Side-chain edits in a minibinder against a nucleotidyltransferase

The target is a nucleotidyltransferase, or possibly one domain of it.

Target sequence: MIPYAHLKVLRKLYERLKDSNVNWVVTGSLGFALQGVPVEPHDIDIQTDKEGAYEIERLFSEFVVEPVRFKESEIIRSHFGVLTIDGIKVEIMGDIQKKVEGKWEPPVDINRYKRFVQIEGMKIPVLDLEYEYQAYLKLGRIKKAEMLKKFLEQREK

Starting minibinder, 65 residues: NPSDSLFNLDAAVEETEEKLQEILDLKAAGDIAGAREKFDFYLKGYNPIIMERFRARTDEAKADL

In silico complex, binder last:
């Protein structure tokens, strides 16, 4: 079940983005919940490309708490920014890349893994759960990977 | 680092250590088939950076499987 507070923020995101050129998907716990996984949403996580990250920053400038900039850790990097909308943190990740066997993989092709969920009159783009499962597994997030695998196995029946 | 919110390294290390211990516990209980299943799942999923940190424990978990 999607909390009403998250639905309100998601509508603000959707209304400004639906008519833009931004290529985006909802990922993480809200993306899981939108696809029927029985989890409580936390932050709202958005994956996009580099251009989309900076456009989201511009389109939502009144909500920016951390301007979009390139950030890199040991195993993940992206054009990263943070919004706060009605008390909910929204993380923006443009051209997210994972480091595998010492090499940065190409940015994720979100168009390949984009799916749509109809909710409250919105057509919300979400990141495919099978892809997310594999990504979390690669990064050692075993609890998240196992939770997604269990749901995916149940859905196949 | 905010970019790590989805892929938290500390969480990945903790989760990896927990799963390796689960495999060792299954072996100690004599459930070799269960241990092998979890080990196979584990090995396929791991980031090489994480696996390098757990080399000795991974070798221990793999023994006699």
């Amino acid at each position: 079940m999607i909390p009403y507070a998250h639905l309100k923020v998601l509508r603000k995101l959707y209304e400004r983005l639906k008519d833009s050129n931004v290529n985006w998907v909802v990922t993480g716990s809200l993306g899981f919940a939108l696809q029927g996984v029985p989890v409580e949403p936390h932050d709202i996580d958005i994956q996009t490309d580099k251009e989309g990250a900076y456009e989201i920053e511009r389109l939502f400038s009144e909500f920016v708490v951390e301007p979009v900039r390139f950030k890199e850790s040991e195993i993940i990097r992206s054009h990263f920014g943070v919004l706060t909308i009605d008390g909910i943190k929204v993380e923006i990740m443009g051209d997210i890349q994972k480091k595998v066997e010492g090499k940065w993989e190409p940015p994720v092709d979100i168009n390949r893994y984009k799916r749509f969920v109809q909710i409250e009159g919105m057509k919300i783009p979400v990141l495919d759960l099978e892809y997310e499962y594999q990504a979390y597994l690669k990064l050692g997030r075993i609890k998240k990977a196992e939770m997604l695998k269990k749901f995916l196995e149940q859905r196949e029946k | 680092n905010p970019s790590d919110s989805l892929f938290n390294l500390d969480a990945a290390v903790e989760e990896t250590e927990e799963k390796l211990q689960e495999i060792l516990d299954l072996k100690a209980a004599g459930d070799i088939a269960g241990a092998r299943e979890k080990f196979d799942f584990y090995l396929k999923g791991y980031n090489p950076i994480i696996m390098e940190r757990f080399r000795a424990r991974t070798d221990e978990a793999k023994a006699d499987l």

The target site includes strands and a loop around K71 to F80, and a largely helical stretch from Y133 to K150 that turns at G140 and R141. Both mix hydrophobic and charged side chains.

All structures and binding outcomes here are computed, and none has been tested by experiment. Each variant is made from, and compared with, the best design so far, called the baseline. Edits always name binder residues. The first baseline is the starting design, which has no reliably predicted placement on the target.

1. D4S+N47M is computed to be unfavorable. The edits remove a negative charge from one loop position and make another hydrophobic. Neither design docks convincingly, so contacts cannot explain the difference, and the baseline stands.

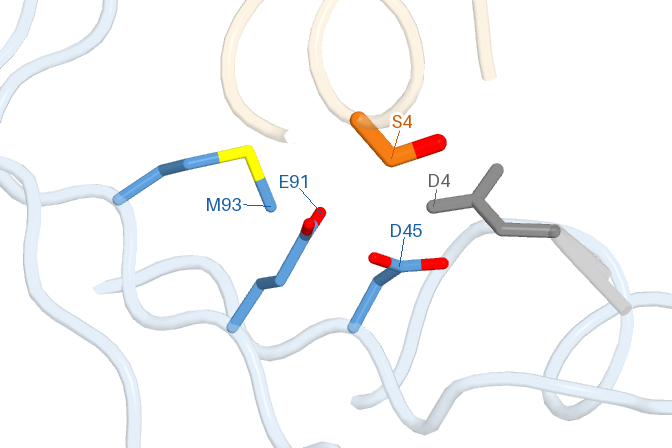
D4S near target D45, E91 and M93, with the old binder laid onto the new pose; close-ups show the old side chain gray, the new one orange and target residues blue. In every panel, a dashed line is a polar contact in that particular model; the description keeps to bonds found in a majority of the models.

2. With F7Y+E15Y, predicted binding is reduced. A loop phenylalanine gains a hydroxyl, and an acid in helix 1 becomes aromatic. The binder's placement remains uncertain, leaving no structural explanation, and both edits are dropped.

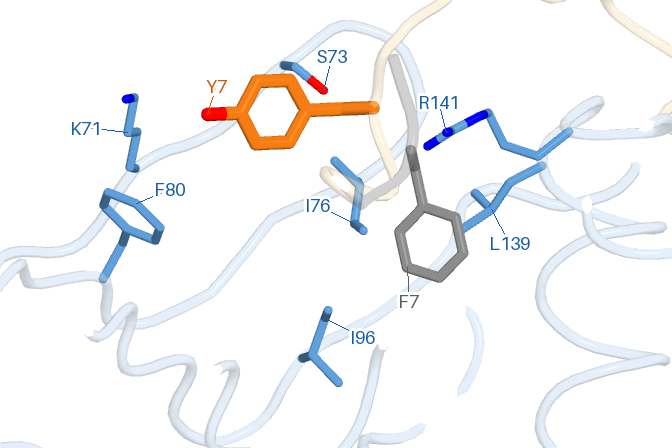
F7Y among target residues including K71, I76, F80 and R141.

3. N1Q+T16Q is predicted to be advantageous and becomes the baseline. The binder now adopts a defined pose, in which Q16 of helix 1 hydrogen-bonds to the backbone of target G140 and Q1 grazes target K89. Glutamine's longer reach may help locate the helix, although neither edit is tested alone.

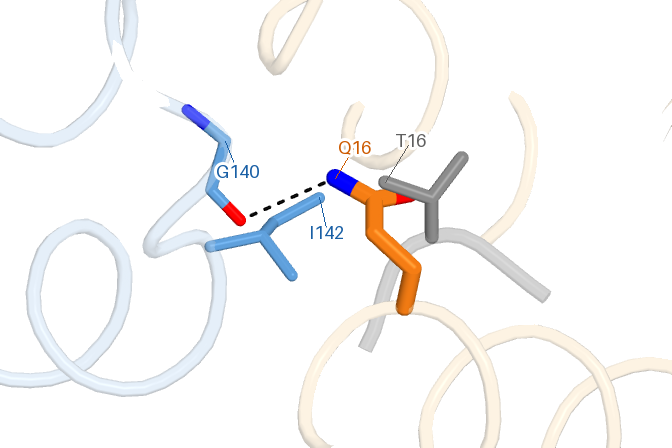
T16Q beside target G140 and I142.

4. Predicted binding is reduced by F7Y+L9E. In the baseline, loop residue F7 rests against target K71 and I76, and L9 of helix 1 against target I75. Added polarity may disturb this packing, but the variant cannot be placed reliably enough to tell. It is set aside.

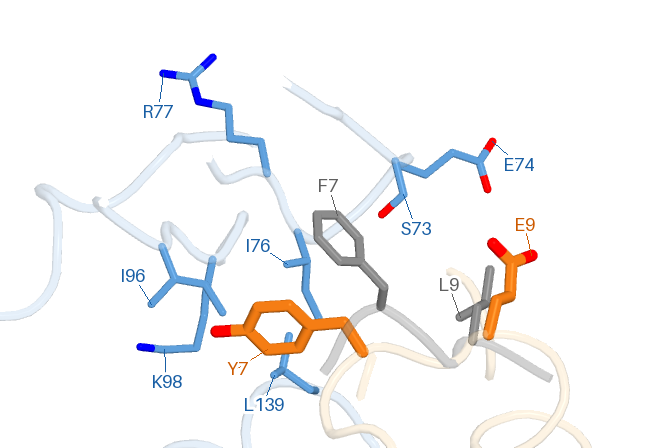
F7Y+L9E laid onto the earlier pose, near target S73, E74, I76 and R77.

5. F41L+Y46M is predicted to be damaging and is not kept. F41, in helix 2, nestles among target Y133, L137, I142, A145, E146 and K149, whereas loop residue Y46 has no lasting partner. The variant loses its defined pose, plausibly because leucine covers this broad patch less fully than a ring.

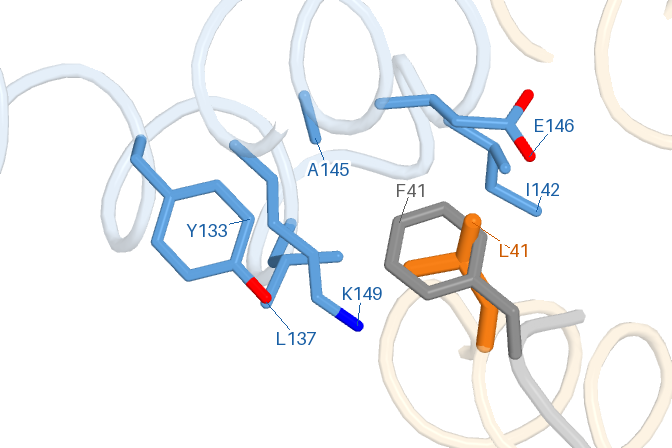
F41L against target Y133, L137, I142, A145, E146 and K149.

6. K44I+Y46E is computed to be strongly unfavorable, and the baseline holds. K44 of helix 2 lies against target L137 before the change; afterward, the binding mode is uncertain. The pair makes this segment more negative and puts a branched side chain at the helix end, but the sparse contacts do not explain so large a loss.

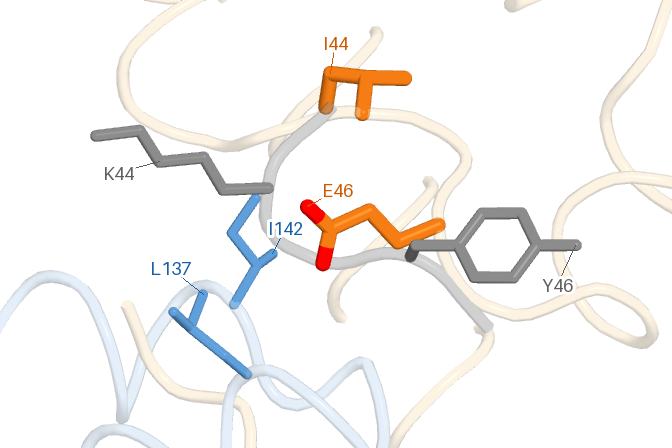
K44I+Y46E laid onto the earlier pose, near target L137 and I142.

7. For F41L+Y42F, predicted binding is reduced, and neither edit is retained. Helix 2 loses both the F41 ring and the hydroxyl of Y42, a residue that leans on target I142. No dependable pose remains. The recurrence of F41L casts suspicion on it without clearing Y42F.

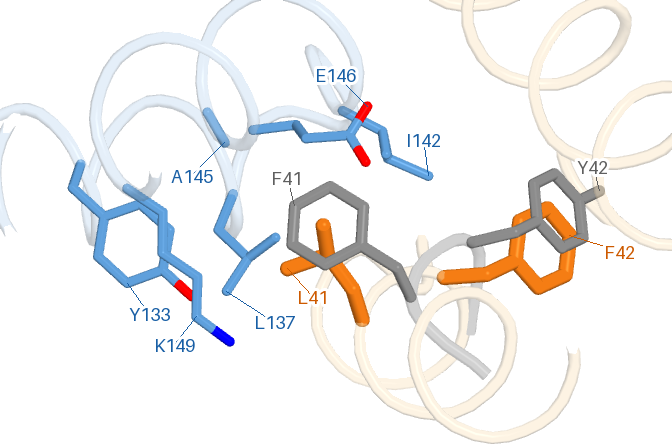
F41L+Y42F facing target residues including Y133, L137 and I142.

8. E15D+F41L is computed to be unfavorable and is discarded. In the baseline, E15 lies along target R141 and K143, forms a salt bridge with R141, and hydrogen-bonds to the target backbone at I142, K143 and K144. A carboxylate suits such exposed amides at the start of a helix. Aspartate may be too short to reach them, but the variant's pose is unresolved and F41L could account for the loss.

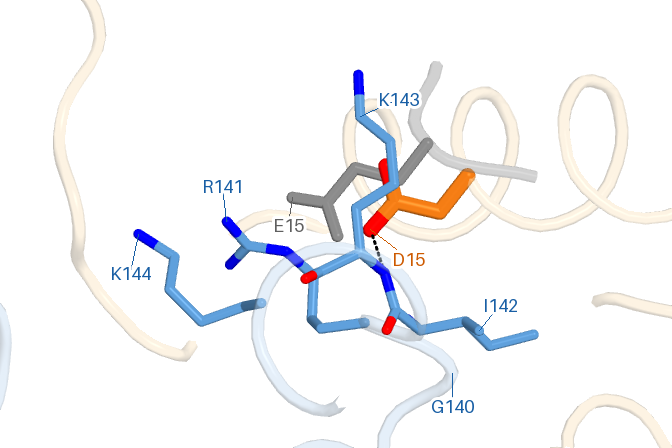
E15D beside the target segment from G140 to K144.

9. S3D+G45P is predicted to be damaging, so the baseline stays. Of these two loop residues, S3 hydrogen-bonds to target E91, while G45 brushes target L137, G140 and I142. Aspartate could repel E91, and proline could distort the turn after helix 2. With no trustworthy pose for the variant, both remain conjectures.

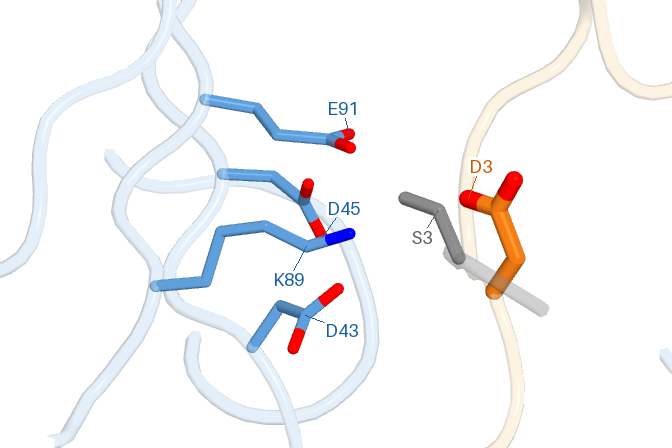
S3D laid onto the earlier pose, near target D43, D45, K89 and E91.

10. Predicted binding is improved by P48S+I49S, and both edits carry forward. Loop residue S48 skims target E101 and G102, where proline had no stable contact. In helix 3, I49's packing against target E74 and I75 gives way to light contact with these and K99. The benefit may be indirect: binder R53 gains a salt bridge to target E74, L9 also meets E74, and L6 trades target I96 for M93. Binder S3 and Y42 lose their contacts with target E91 and I142, respectively.

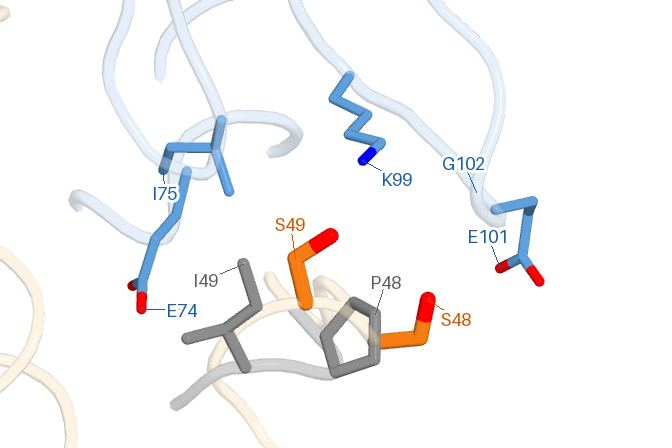
P48S+I49S near target E74, I75, K99, E101 and G102.

11. I23A+R53K is computed to be favorable and forms the next baseline. Position 23, in helix 1, has no persistent target contact before or after. In helix 3, lysine gives up R53's salt bridge to target E74 and gains nothing in return. The contacts do not explain the improvement, but that bridge appears dispensable.

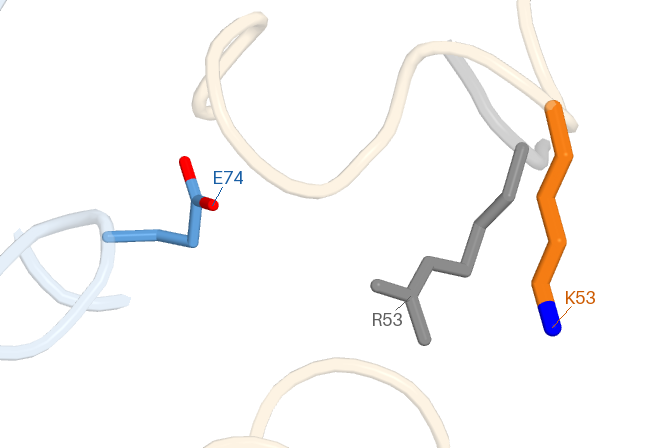
R53K beside target E74.

12. L9E+Y46P is predicted to be advantageous and is adopted. P46 settles against target V100 and K138, which tyrosine did not engage, while E9 only grazes target S73, E74 and I75, where leucine packed. Binder E15 and Q16 gain hydrogen bonds to the target backbone, and E18 meets target K143. Meanwhile, Q16 loses packing on target G140, as do F41 and K44 on L137. Proline may shape the loop usefully. L9E also appeared in variant 4, so its partner edit or background seems to matter.

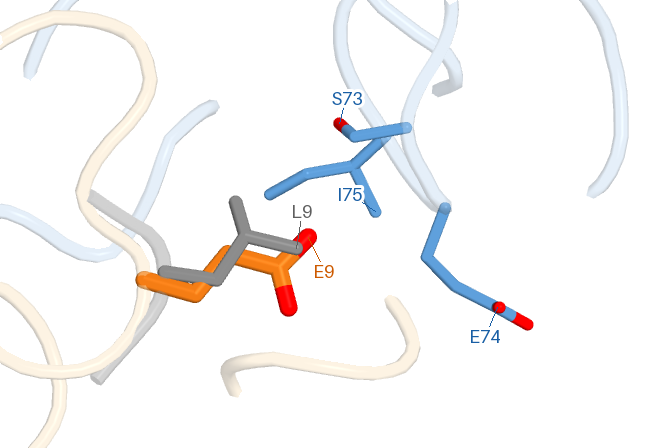
L9E beside target S73, E74 and I75.

13. With A11Y+G45A, predicted binding is improved, and the baseline takes both edits. Two glancing contacts become firmer: Y11 of helix 1 lies against target R141, and A45 against target L137. An aromatic ring suits arginine's flat guanidinium group, and a methyl suits leucine, so either may contribute. Binder S3 gains a hydrogen bond to target D43, E9 gains one to the backbone of target E74, and F41 exchanges target I142 for L137.

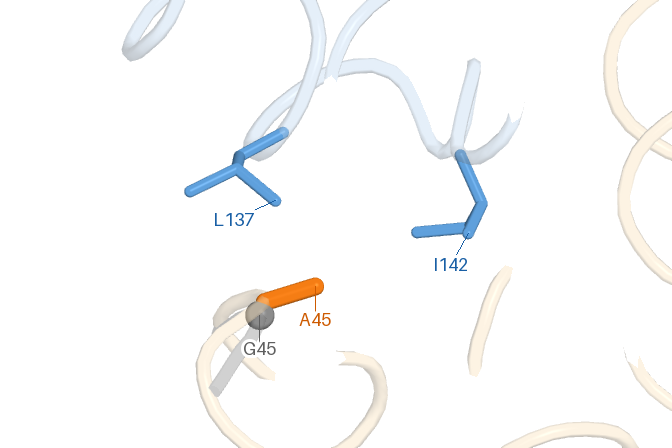
G45A near target L137 and I142.

14. Predicted binding is sharply reduced by K19I+T58Y, which is not kept. In helix 1, isoleucine preserves K19's packing against target I142 and K143 but cannot replace its salt bridge to E146. Position 58, in helix 3, makes no consistent contact either way. Target K143 also switches its salt bridge from binder E18 to E22 and comes near the like-charged binder K38, while F54 leaves target I142. Disrupted charge pairing is a likely, though unisolated, cause.

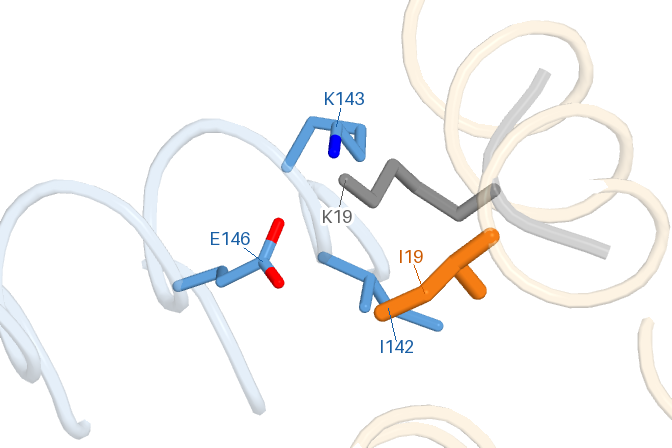
K19I against target I142, K143 and E146.

15. L6F+F41R is computed to be unfavorable, leaving the baseline in place. R41 forms a salt bridge with target E146 but forfeits the ring's broad packing. In the N-terminal loop, F6 keeps target I76 but shifts from M93, Y136 and L139 toward R77 and F80. Binder F7 loses target R77, and E9 loses its bonds to the target backbone. New contacts from binder Q16 and S48 apparently fail to compensate.

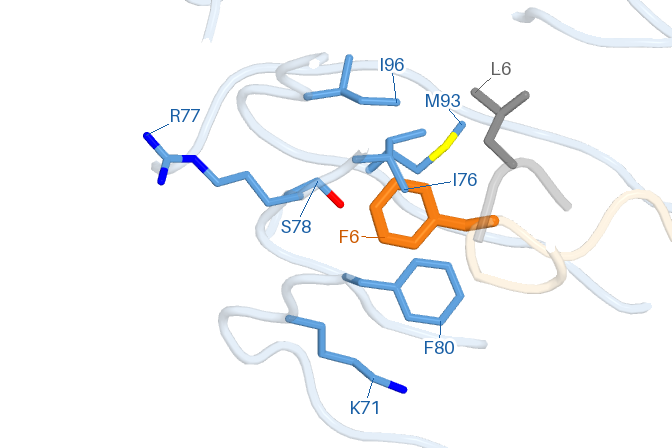
L6F among target residues including I76, R77, F80 and M93.

16. A12E+F41M is predicted to be severely damaging and is dropped. In the baseline, A12 of helix 1 fits against target G140 and R141. Glutamate may be too bulky there despite the nearby positive charge, and flexible methionine may replace the F41 ring poorly. The variant has no credible pose, and the two effects cannot be separated.

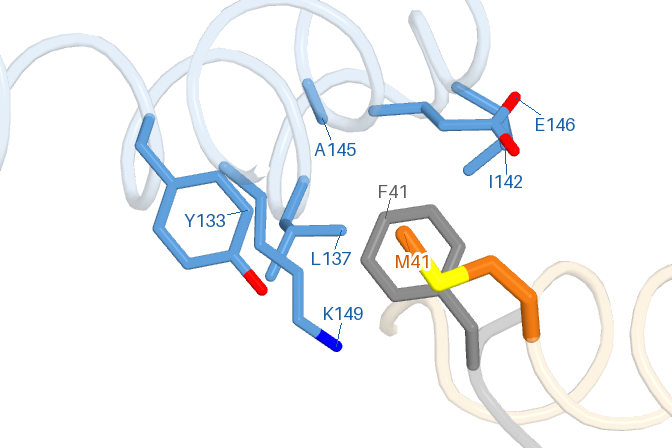
F41M facing target Y133, L137, I142, A145, E146 and K149.

The best design is variant 13, with a confidently modelled interface and predicted binding far better than at the start. It carries N1Q+L9E+A11Y+T16Q+I23A+G45A+Y46P+P48S+I49S+R53K.

Final sequence: QPSDSLFNEDYAVEEQEEKLQEALDLKAAGDIAGAREKFDFYLKAPNSSIMEKFRARTDEAKADL

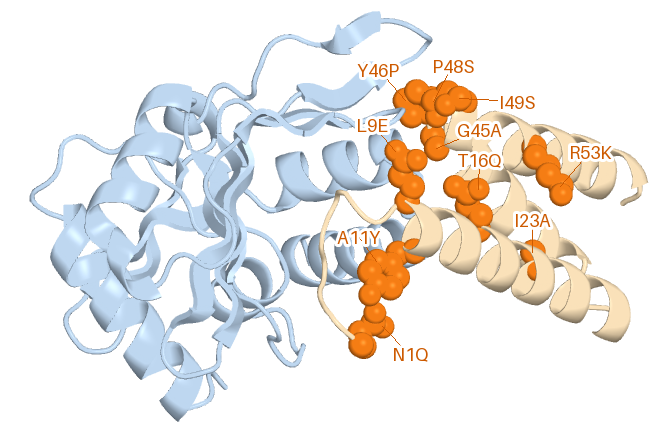
The final complex, with the target pale blue, the binder pale orange and side chains that differ from the start as orange spheres.

Because the edits came in pairs, preferences at single positions are inferences. The predictions favor a binder that covers two hydrophobic regions and grips the target's G140 turn. In one region, binder L6 reaches target I76, M93, Y136 and L139, with F7 alongside at I76 and F80. In the other, an aromatic F41 covers target Y133, L137 and A145, supported by compact A45 and P46 at L137.

At the turn, the favored binder offers a small A12, an aromatic Y11 against target R141, and long polar side chains at E15 and Q16 to bond with the target backbone. Binder Y42, M51 and F54 surround target I142. Complementary charges complete the interface: binder K19 and K38 pair with target E146, E18 with target K143, and D4 with target K144.

The predictions argue against replacing F41, since every variant that does so fares worse. They also suggest avoiding a hydroxyl on F7, extra bulk at binder positions 6 and 12, a shorter acid at 15, and loss of the positive charge at 19.